A proline flanked by glycines marked the binding site on the KH domain of polyribonucleotide nucleotidyltransferase from Thermus thermophilus. Its loop joined two helices, and an 88-residue helical minibinder was modeled against it. Every structure and outcome below reflects a computed view of the interface, not a laboratory measurement.

Target sequence: PRILSLKVPVEKIGLVIGPGGKNVRALEELGVEVDIEEDGTVRIYSSDLNAALEAKKRIEDLTREAK

Starting binder: HLDKEAKKALDRAAKELDAKGVRKLVQAVADWMLKTFGEDAKAFIRVLEAYEDDKEIVLGSLAGYFAAMDDEKDKKEFIQVLKDVLGQ

Predicted starting complex, target first:
Amino acid sequence: PRILSLKVPVEKIGLVIGPGGKNVRALEELGVEVDIEEDGTVRIYSSDLNAALEAKKRIEDLTREAK
Amino acid sequence: HLDKEAKKALDRAAKELDAKGVRKLVQAVADWMLKTFGEDAKAFIRVLEAYEDDKEIVLGSLAGYFAAMDDEKDKKEFIQVLKDVLGQ
Repeated sequence: PRILSLKVPVEKIGLVIGPGGKNVRALEELGVEVDIEEDGTVRIYSSDLNAALEAKKRIEDLTREAK
Repeated sequence: HLDKEAKKALDRAAKELDAKGVRKLVQAVADWMLKTFGEDAKAFIRVLEAYEDDKEIVLGSLAGYFAAMDDEKDKKEFIQVLKDVLGQ
């Protein structure tokens, strides 16, 4: 299993999760498990490194596009 | 149009709410999210509750959550929850 991590600003956690969890569930459909801590630490667990890298990229894109 | 209305309400909340008002806002939003999205809202509610004493984080987190919304009915209801807490 692989663990990738990144830090997002706390005030963008809601954007990463999305209303009703829609954004985080879309990430988990890649075959990863996403753990979001309340301090902004995001850990991505997967046995598929390519899926984990894709999930990380999507989170980075989400949090970067808001300015 | 609704995006500007939400921004105005959040700006008002930043200026007008004290610590007790922010905790009331967290409770009201959490109740609305559970009613509207069910168990899928729990992860975000946990974040709001963890930071309920930090007005800037609460309001910033709500702004981010609203920015991810695309259902106009949900947006209108969210804005109304903000307005209700700000009072009359």

Binder F37, Y65, A68 and M69 surrounded that proline, target P19. Binder D40 and D70 formed salt bridges with target R25 and K22, respectively, while binder helix 3 ran past target I17 and I13 toward E38.

## Design 1: G64->H

Binder G64, in helix 4, only grazed target G14 and L15. Predicted binding after G64->H was better than that of the starting design. The histidine packed against target E11 and K12, although binder Y65 lost its contact with target G18 and its hydrogen bond to the G20 backbone. The added ring probably covered surface that glycine could not reach. This design became the current lead.

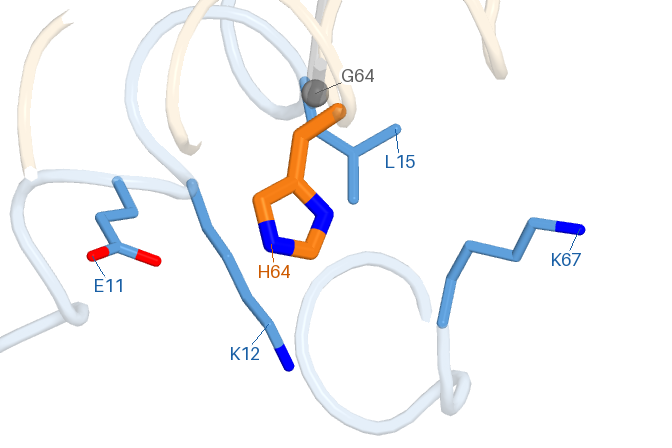
G64->H near target E11, K12, L15 and K67, with the old residue in gray, the new one in orange and the target in blue. Each close-up shows one of several predicted models, with close polar atoms joined by dashes; the text follows the consensus of the predictions, so the two can differ.

## Design 2: F37->S + V47->S + Y65->L

Binder F37 had rested on target P19 and G20, V47 on target I13 and E38, and Y65 on target G14 and P19. Set against the current lead, the variant was predicted to be a far weaker binder. No reliable binding arrangement emerged. Removing so much nonpolar surface was a plausible cause, but no single mutation could be blamed.

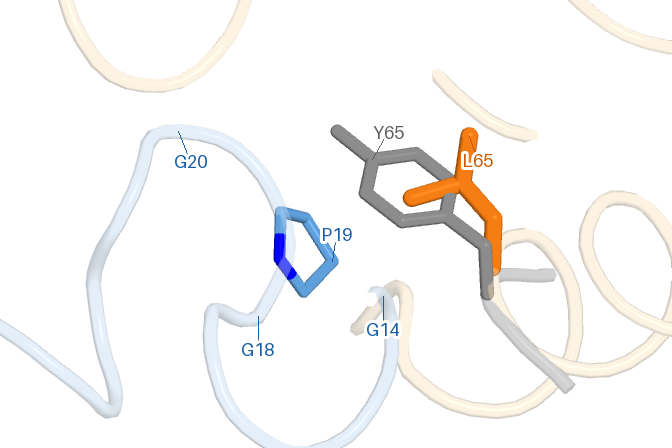
Y65->L, superimposed on the earlier design's pose, with target G14, G18, P19 and G20.

## Design 3: S61->D + M69->S

Binder S61, in helix 4, brushed target V10 and E11, and M69, in the following loop, lay against target P19. When both mutations were modeled, the complex was greatly destabilized, and the binder's placement became uncertain. Aspartate may have been crowded or repelled by target E11, and serine may have left the proline uncovered.

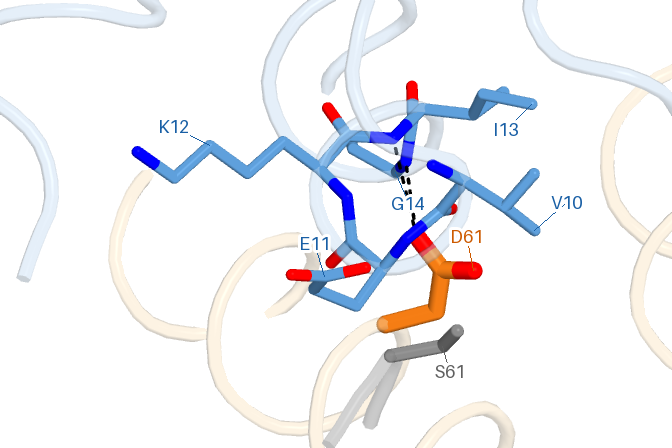
S61->D beside target V10 through G14.

## Design 4: H64->G + D74->E

Binder H64 packed against target E11 and K12, whereas D74, in helix 5, had no lasting target contact. Against the current lead, this pair likely lost on binding. Glycine again only skimmed target G14 and L15, binder Y65 recovered its original contacts, and E74 stayed unengaged. Together with design 1, this suggested that the histidine was worth more than the tyrosine contacts it displaced.

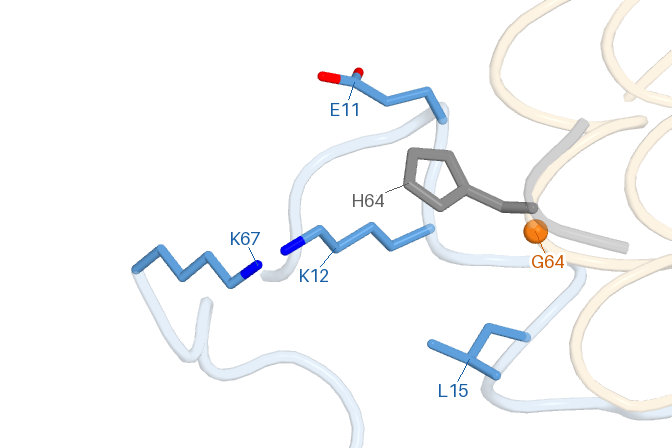
H64->G near target E11, K12, L15 and K67.

## Design 5: M69->K

Binder M69 formed part of the cover over target P19. With M69->K alone, the predicted association deteriorated sharply. The binder could not be placed with confidence, so no new contacts could be read. Both side chains are long and flexible, which suggested that the difficulty lay in bringing a charge to the nonpolar proline ring, near the positive target K22.

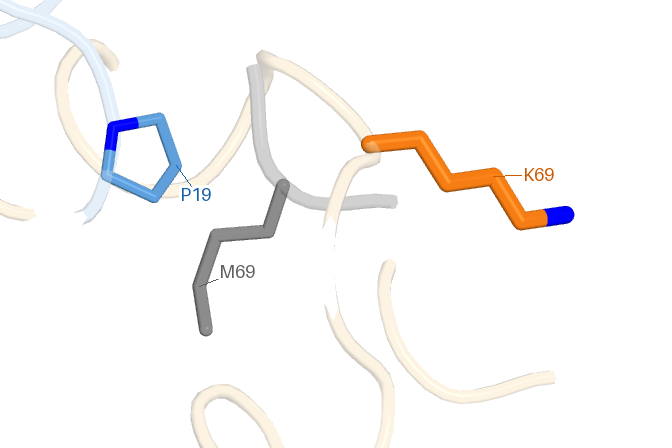
M69->K beside target P19.

## Design 6: A50->K + V58->I + K83->Q

Binder A50, in helix 3, touched target E38, while V58 in helix 4 and K83 in helix 5 made no consistent target contact. Predicted binding after these mutations was better than that of the current lead. K50 still packed against target E38, and I58 and Q83 gained no partners. A positive charge near the glutamate may have helped, though no salt bridge appeared and effects within the binder remained possible. All three mutations were carried forward.

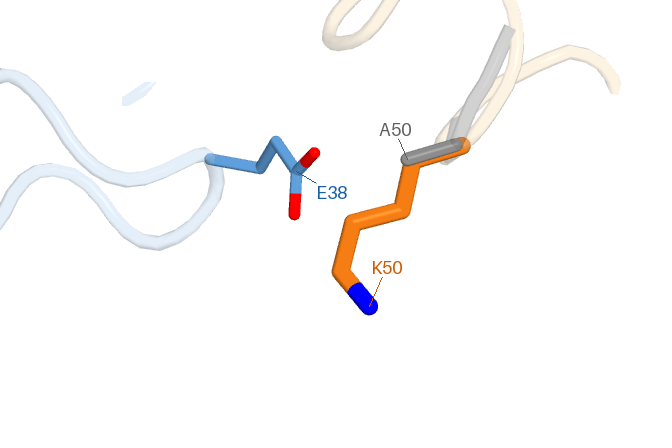
A50->K beside target E38.

## Design 7: D40->M + Y65->M

Binder D40 lay against target G20 and paired with R25, and binder Y65 covered target G14 and P19. Compared with the current lead, the variant was expected to be a much weaker binder. It found no well-defined position on the target. Methionine offers neither a negative charge nor a flat aromatic face, and either loss could have mattered.

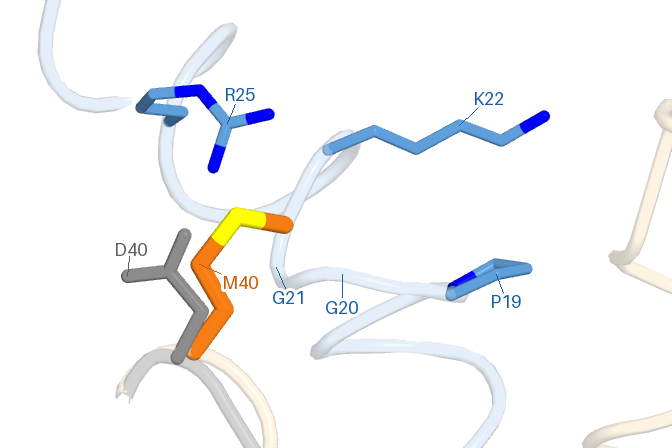
D40->M, overlaid on the earlier design's pose, with target P19 through K22 and R25.

## Design 8: A41->D + G60->K

Binder A41, in helix 3, had no stable target contact, and G60, in helix 4, scarcely reached target E11. When the pair was modeled, the complex was stabilized. D41 hydrogen-bonded to the backbone of target G20, and K60 packed against target E11. Glycine leaves its backbone accessible to a short polar side chain, and lysine complements glutamate, so either mutation could have contributed. Both entered the current lead.

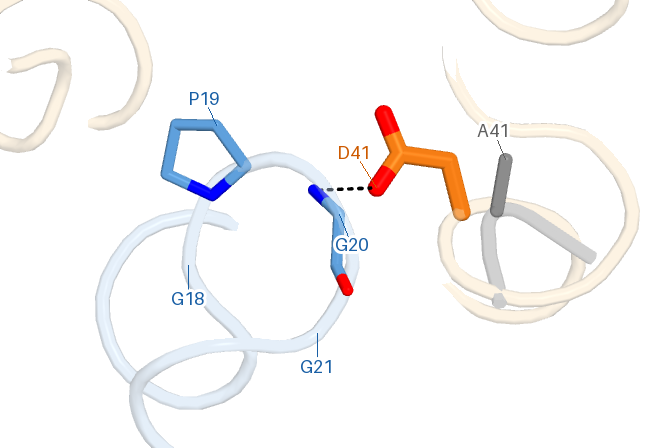
A41->D at the target loop, G18 through G21.

## Design 9: A9->V + S61->N

Binder A9, in helix 1, did not engage the target, while S61 by now packed against target E11. Against the current lead, the pair likely lost heavily on binding. V9 remained uninvolved. N61 kept the E11 contact and hydrogen-bonded to the backbone of target V10, I13 and G14. Binder H64 traded target E11 for L15, and Y65 gained target G18, hinting that helix 4 had shifted.

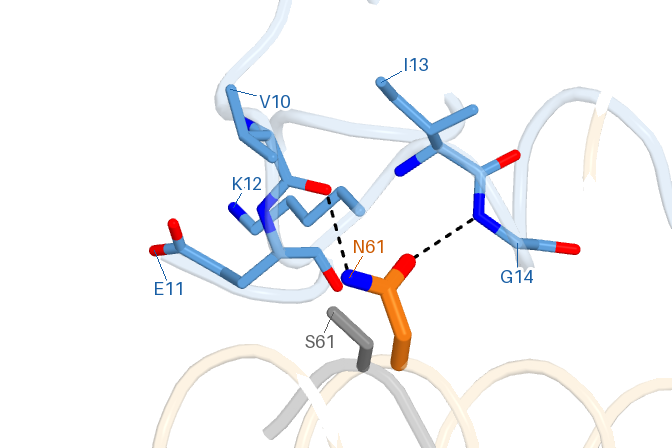
S61->N with target V10 through G14.

## Design 10: S61->N

Here binder S61, resting on target E11, was mutated alone. With S61->N, the modeled association seemed to deteriorate severely, so this mutation was sufficient for a large loss. The same backbone hydrogen bonds and changes at binder H64 and Y65 appeared, and binder I57 met target V10. The larger side chain probably disturbed a close fit. New hydrogen bonds need not repay that cost, because polar groups must give up water to form them.

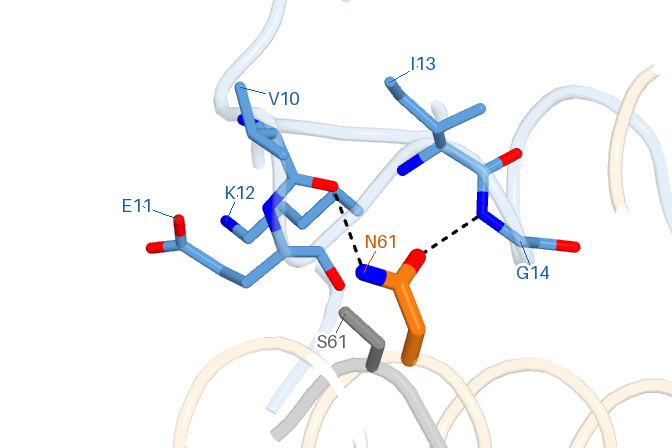
The single mutation S61->N beside target V10 through G14.

## Design 11: Y51->Q + S61->N

Binder Y51, in helix 3, touched target V10 and hydrogen-bonded to the backbone of target E38; binder S61 contacted target E11. Predicted binding after both mutations was far worse than that of the current lead. Q51 kept the hydrogen bond but lost V10. N61 repeated its earlier contacts and added a backbone-to-backbone bond with target E11, while binder F44 gained target I13 and I17. The asparagine alone could have accounted for the decline.

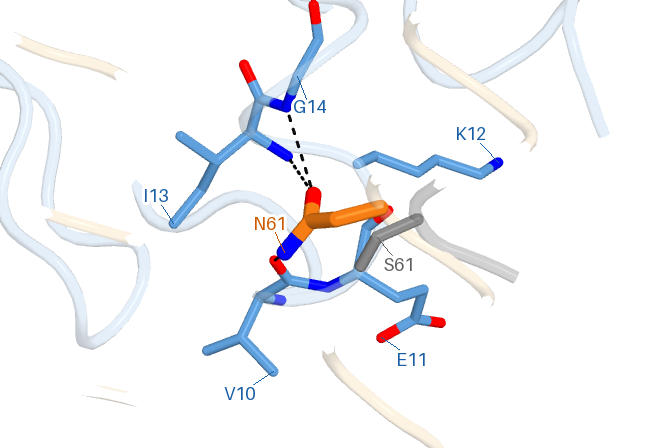
S61->N facing target V10, E11, K12, I13 and G14.

## Design 12: D40->Q + V47->F + A68->K

Binder D40 formed the salt bridge to target R25, and V47 sat against target I13 and E38. Binder A68 touched target P19 and bonded through its backbone to K22. Set against the current lead, the variant was computed to be a far weaker binder.

Q40 reduced the salt bridge to a hydrogen bond, F47 added target V10, and K68 added target L15. Binder D41 and F44 also gained contacts, but K50 lost target E38, Y51 lost its bond to that residue, and K60 lost target E11. Added bulk may have unseated the helices, although the weakened pairing with R25 was another candidate.

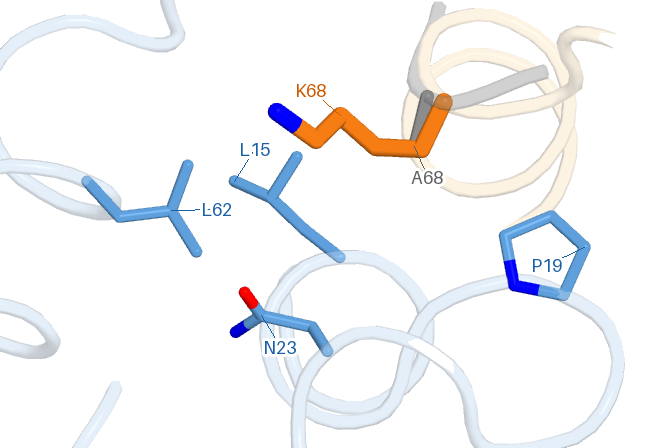
A68->K among target L15, P19, N23 and L62.

## Design 13: A43->M

Binder A43, in helix 3, made only glancing contact with target I17. When A43->M was modeled, the stability of the complex was essentially unaffected. Methionine did pack against I17, but the cost of ordering a flexible side chain perhaps offset the extra nonpolar contact. The mutation was not retained.

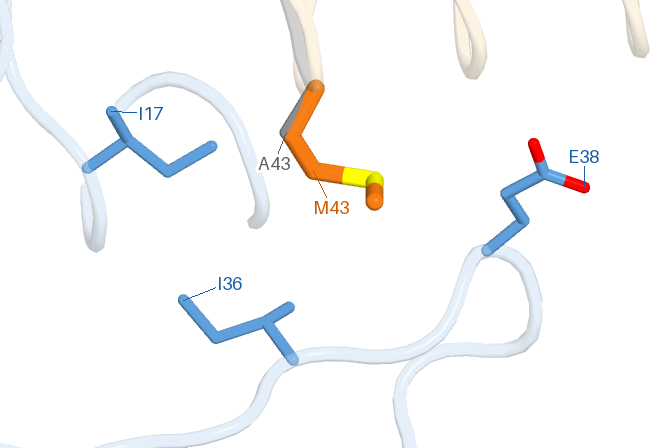
A43->M near target I17, I36 and E38.

## Design 14: A43->M + S61->N

Binder A43 just reached target I17, and S61 leaned on target E11. Against the current lead, this combination likely lost on binding by a wide margin. M43 packed against I17 as before, N61 made its bonds to the target backbone, and binder H64 again left target E11 for L15. The methionine evidently could not compensate for the asparagine.

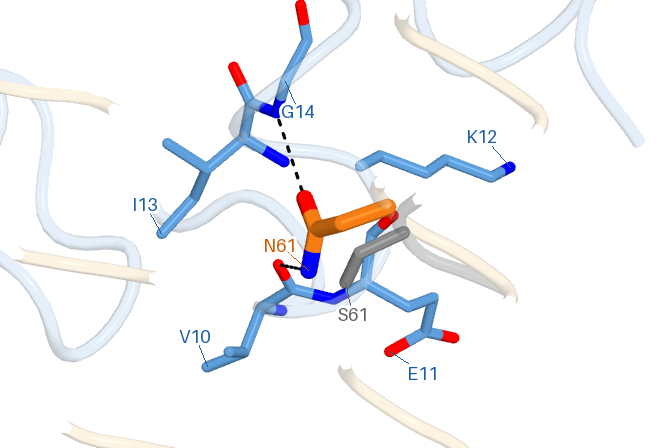
S61->N alongside target V10 through G14.

## Design 15: Y51->Q

Binder Y51 spanned target V10 and the backbone of target E38. With Y51->Q alone, the predicted association seemed to weaken. Glutamine kept the V10 contact and lost the hydrogen bond, the reverse of its behavior in design 11. Tyrosine's rigid ring and terminal hydroxyl apparently served both partners at once, whereas glutamine managed one or the other.

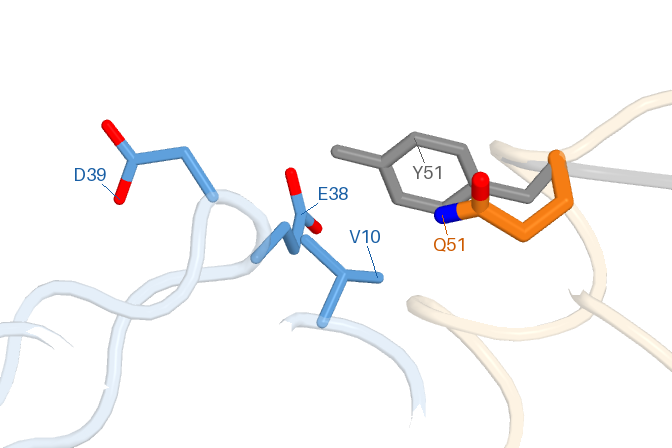
Y51->Q with target V10, E38 and D39.

## Design 16: R46->K + S61->N

In the current lead, binder R46 in helix 3 packed against target E38 and formed a salt bridge with it, while S61 met target E11. Computed binding after these mutations was much worse. The shorter K46 hardly reached E38, and N61 brought its familiar hydrogen bonds and rearranged contacts along helix 4. Any cost of the lost salt bridge could not be separated from that of the asparagine.

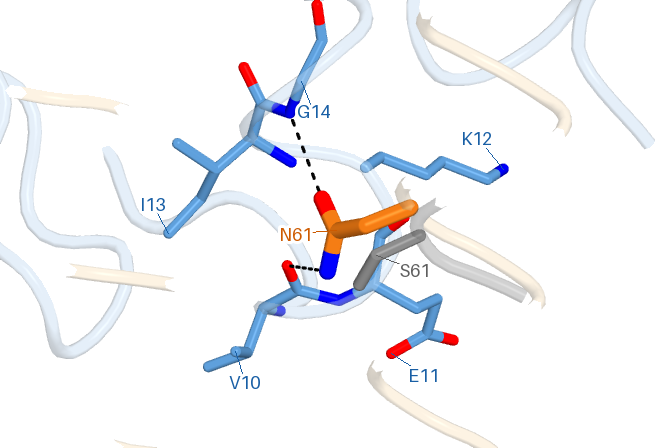
S61->N next to target V10 through G14.

## Design 17: F44->Q + A68->Y + M69->I

Binder F44, in helix 3, lay over target G14, while binder A68 and M69 bordered target P19. Relative to the current lead, the variant was predicted to be a far weaker binder. Q44 exchanged packing for a hydrogen bond to the G14 backbone, Y68 added target L15, K22 and L62 to its packing partners, and I69 stayed on P19. The contacts alone did not explain the loss; removal of the aromatic cover on G14 or crowding around the proline might have contributed.

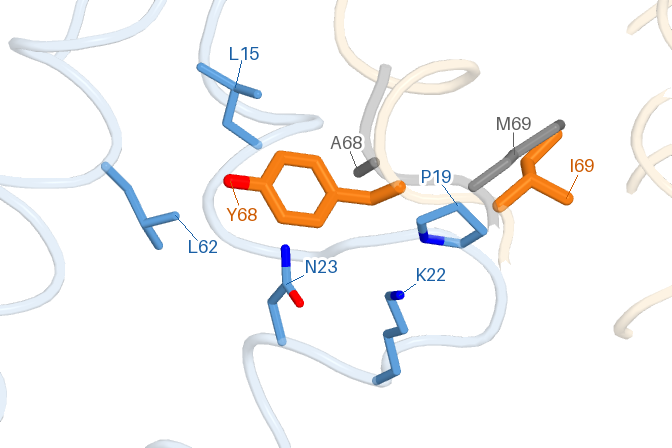
A68->Y + M69->I with target L15, P19, K22, N23 and L62.

## The resulting binder

Design 8 was the best overall, with far better predicted binding than the start. It carried A41->D + A50->K + V58->I + G60->K + G64->H + K83->Q, and its interface was modeled with confidence.

Final binder: HLDKEAKKALDRAAKELDAKGVRKLVQAVADWMLKTFGEDDKAFIRVLEKYEDDKEIILKSLAHYFAAMDDEKDKKEFIQVLQDVLGQ

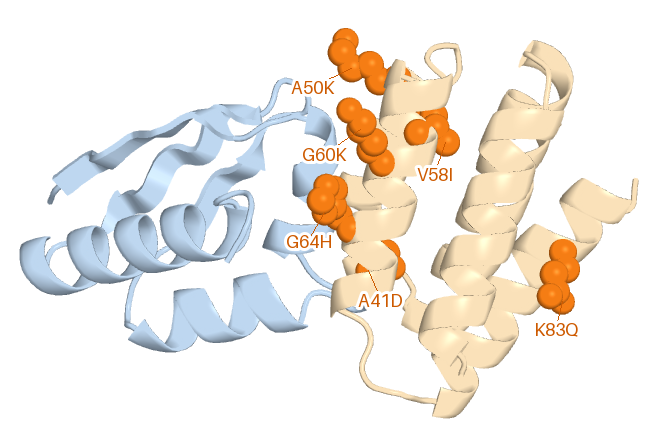
The final complex, with the target in pale blue, the binder in pale orange and the side chains that differ from the start as orange spheres.

## What the target wanted

The predictions favored a largely nonpolar cover over target G14, P19 and G20, supplied by aromatic binder residues F37, F44 and Y65, small A68 and uncharged M69. Of these, only position 69 was mutated alone. Acidic binder residues bordered the cover, with D40 meeting target R25, D70 meeting K22 and D41 bonding to the G20 backbone.

Near the target's glutamates, the favored design placed basic side chains: binder R46 and K50 by target E38, and K60 by target E11, though their individual contributions were not isolated. Binder V47 provided compact packing on target I13. Single mutations gave firmer support for histidine over glycine at binder position 64, a small serine at 61, and a tyrosine at 51 that both packed and hydrogen-bonded.

The predictions disfavored asparagine at 61, lysine at 69 and glutamine at 51, along with combinations that removed aromatic cover or the charge at 40, or enlarged positions 47 and 68. Extra contacts alone were a poor guide, since several designs gained them while predicted binding fell sharply.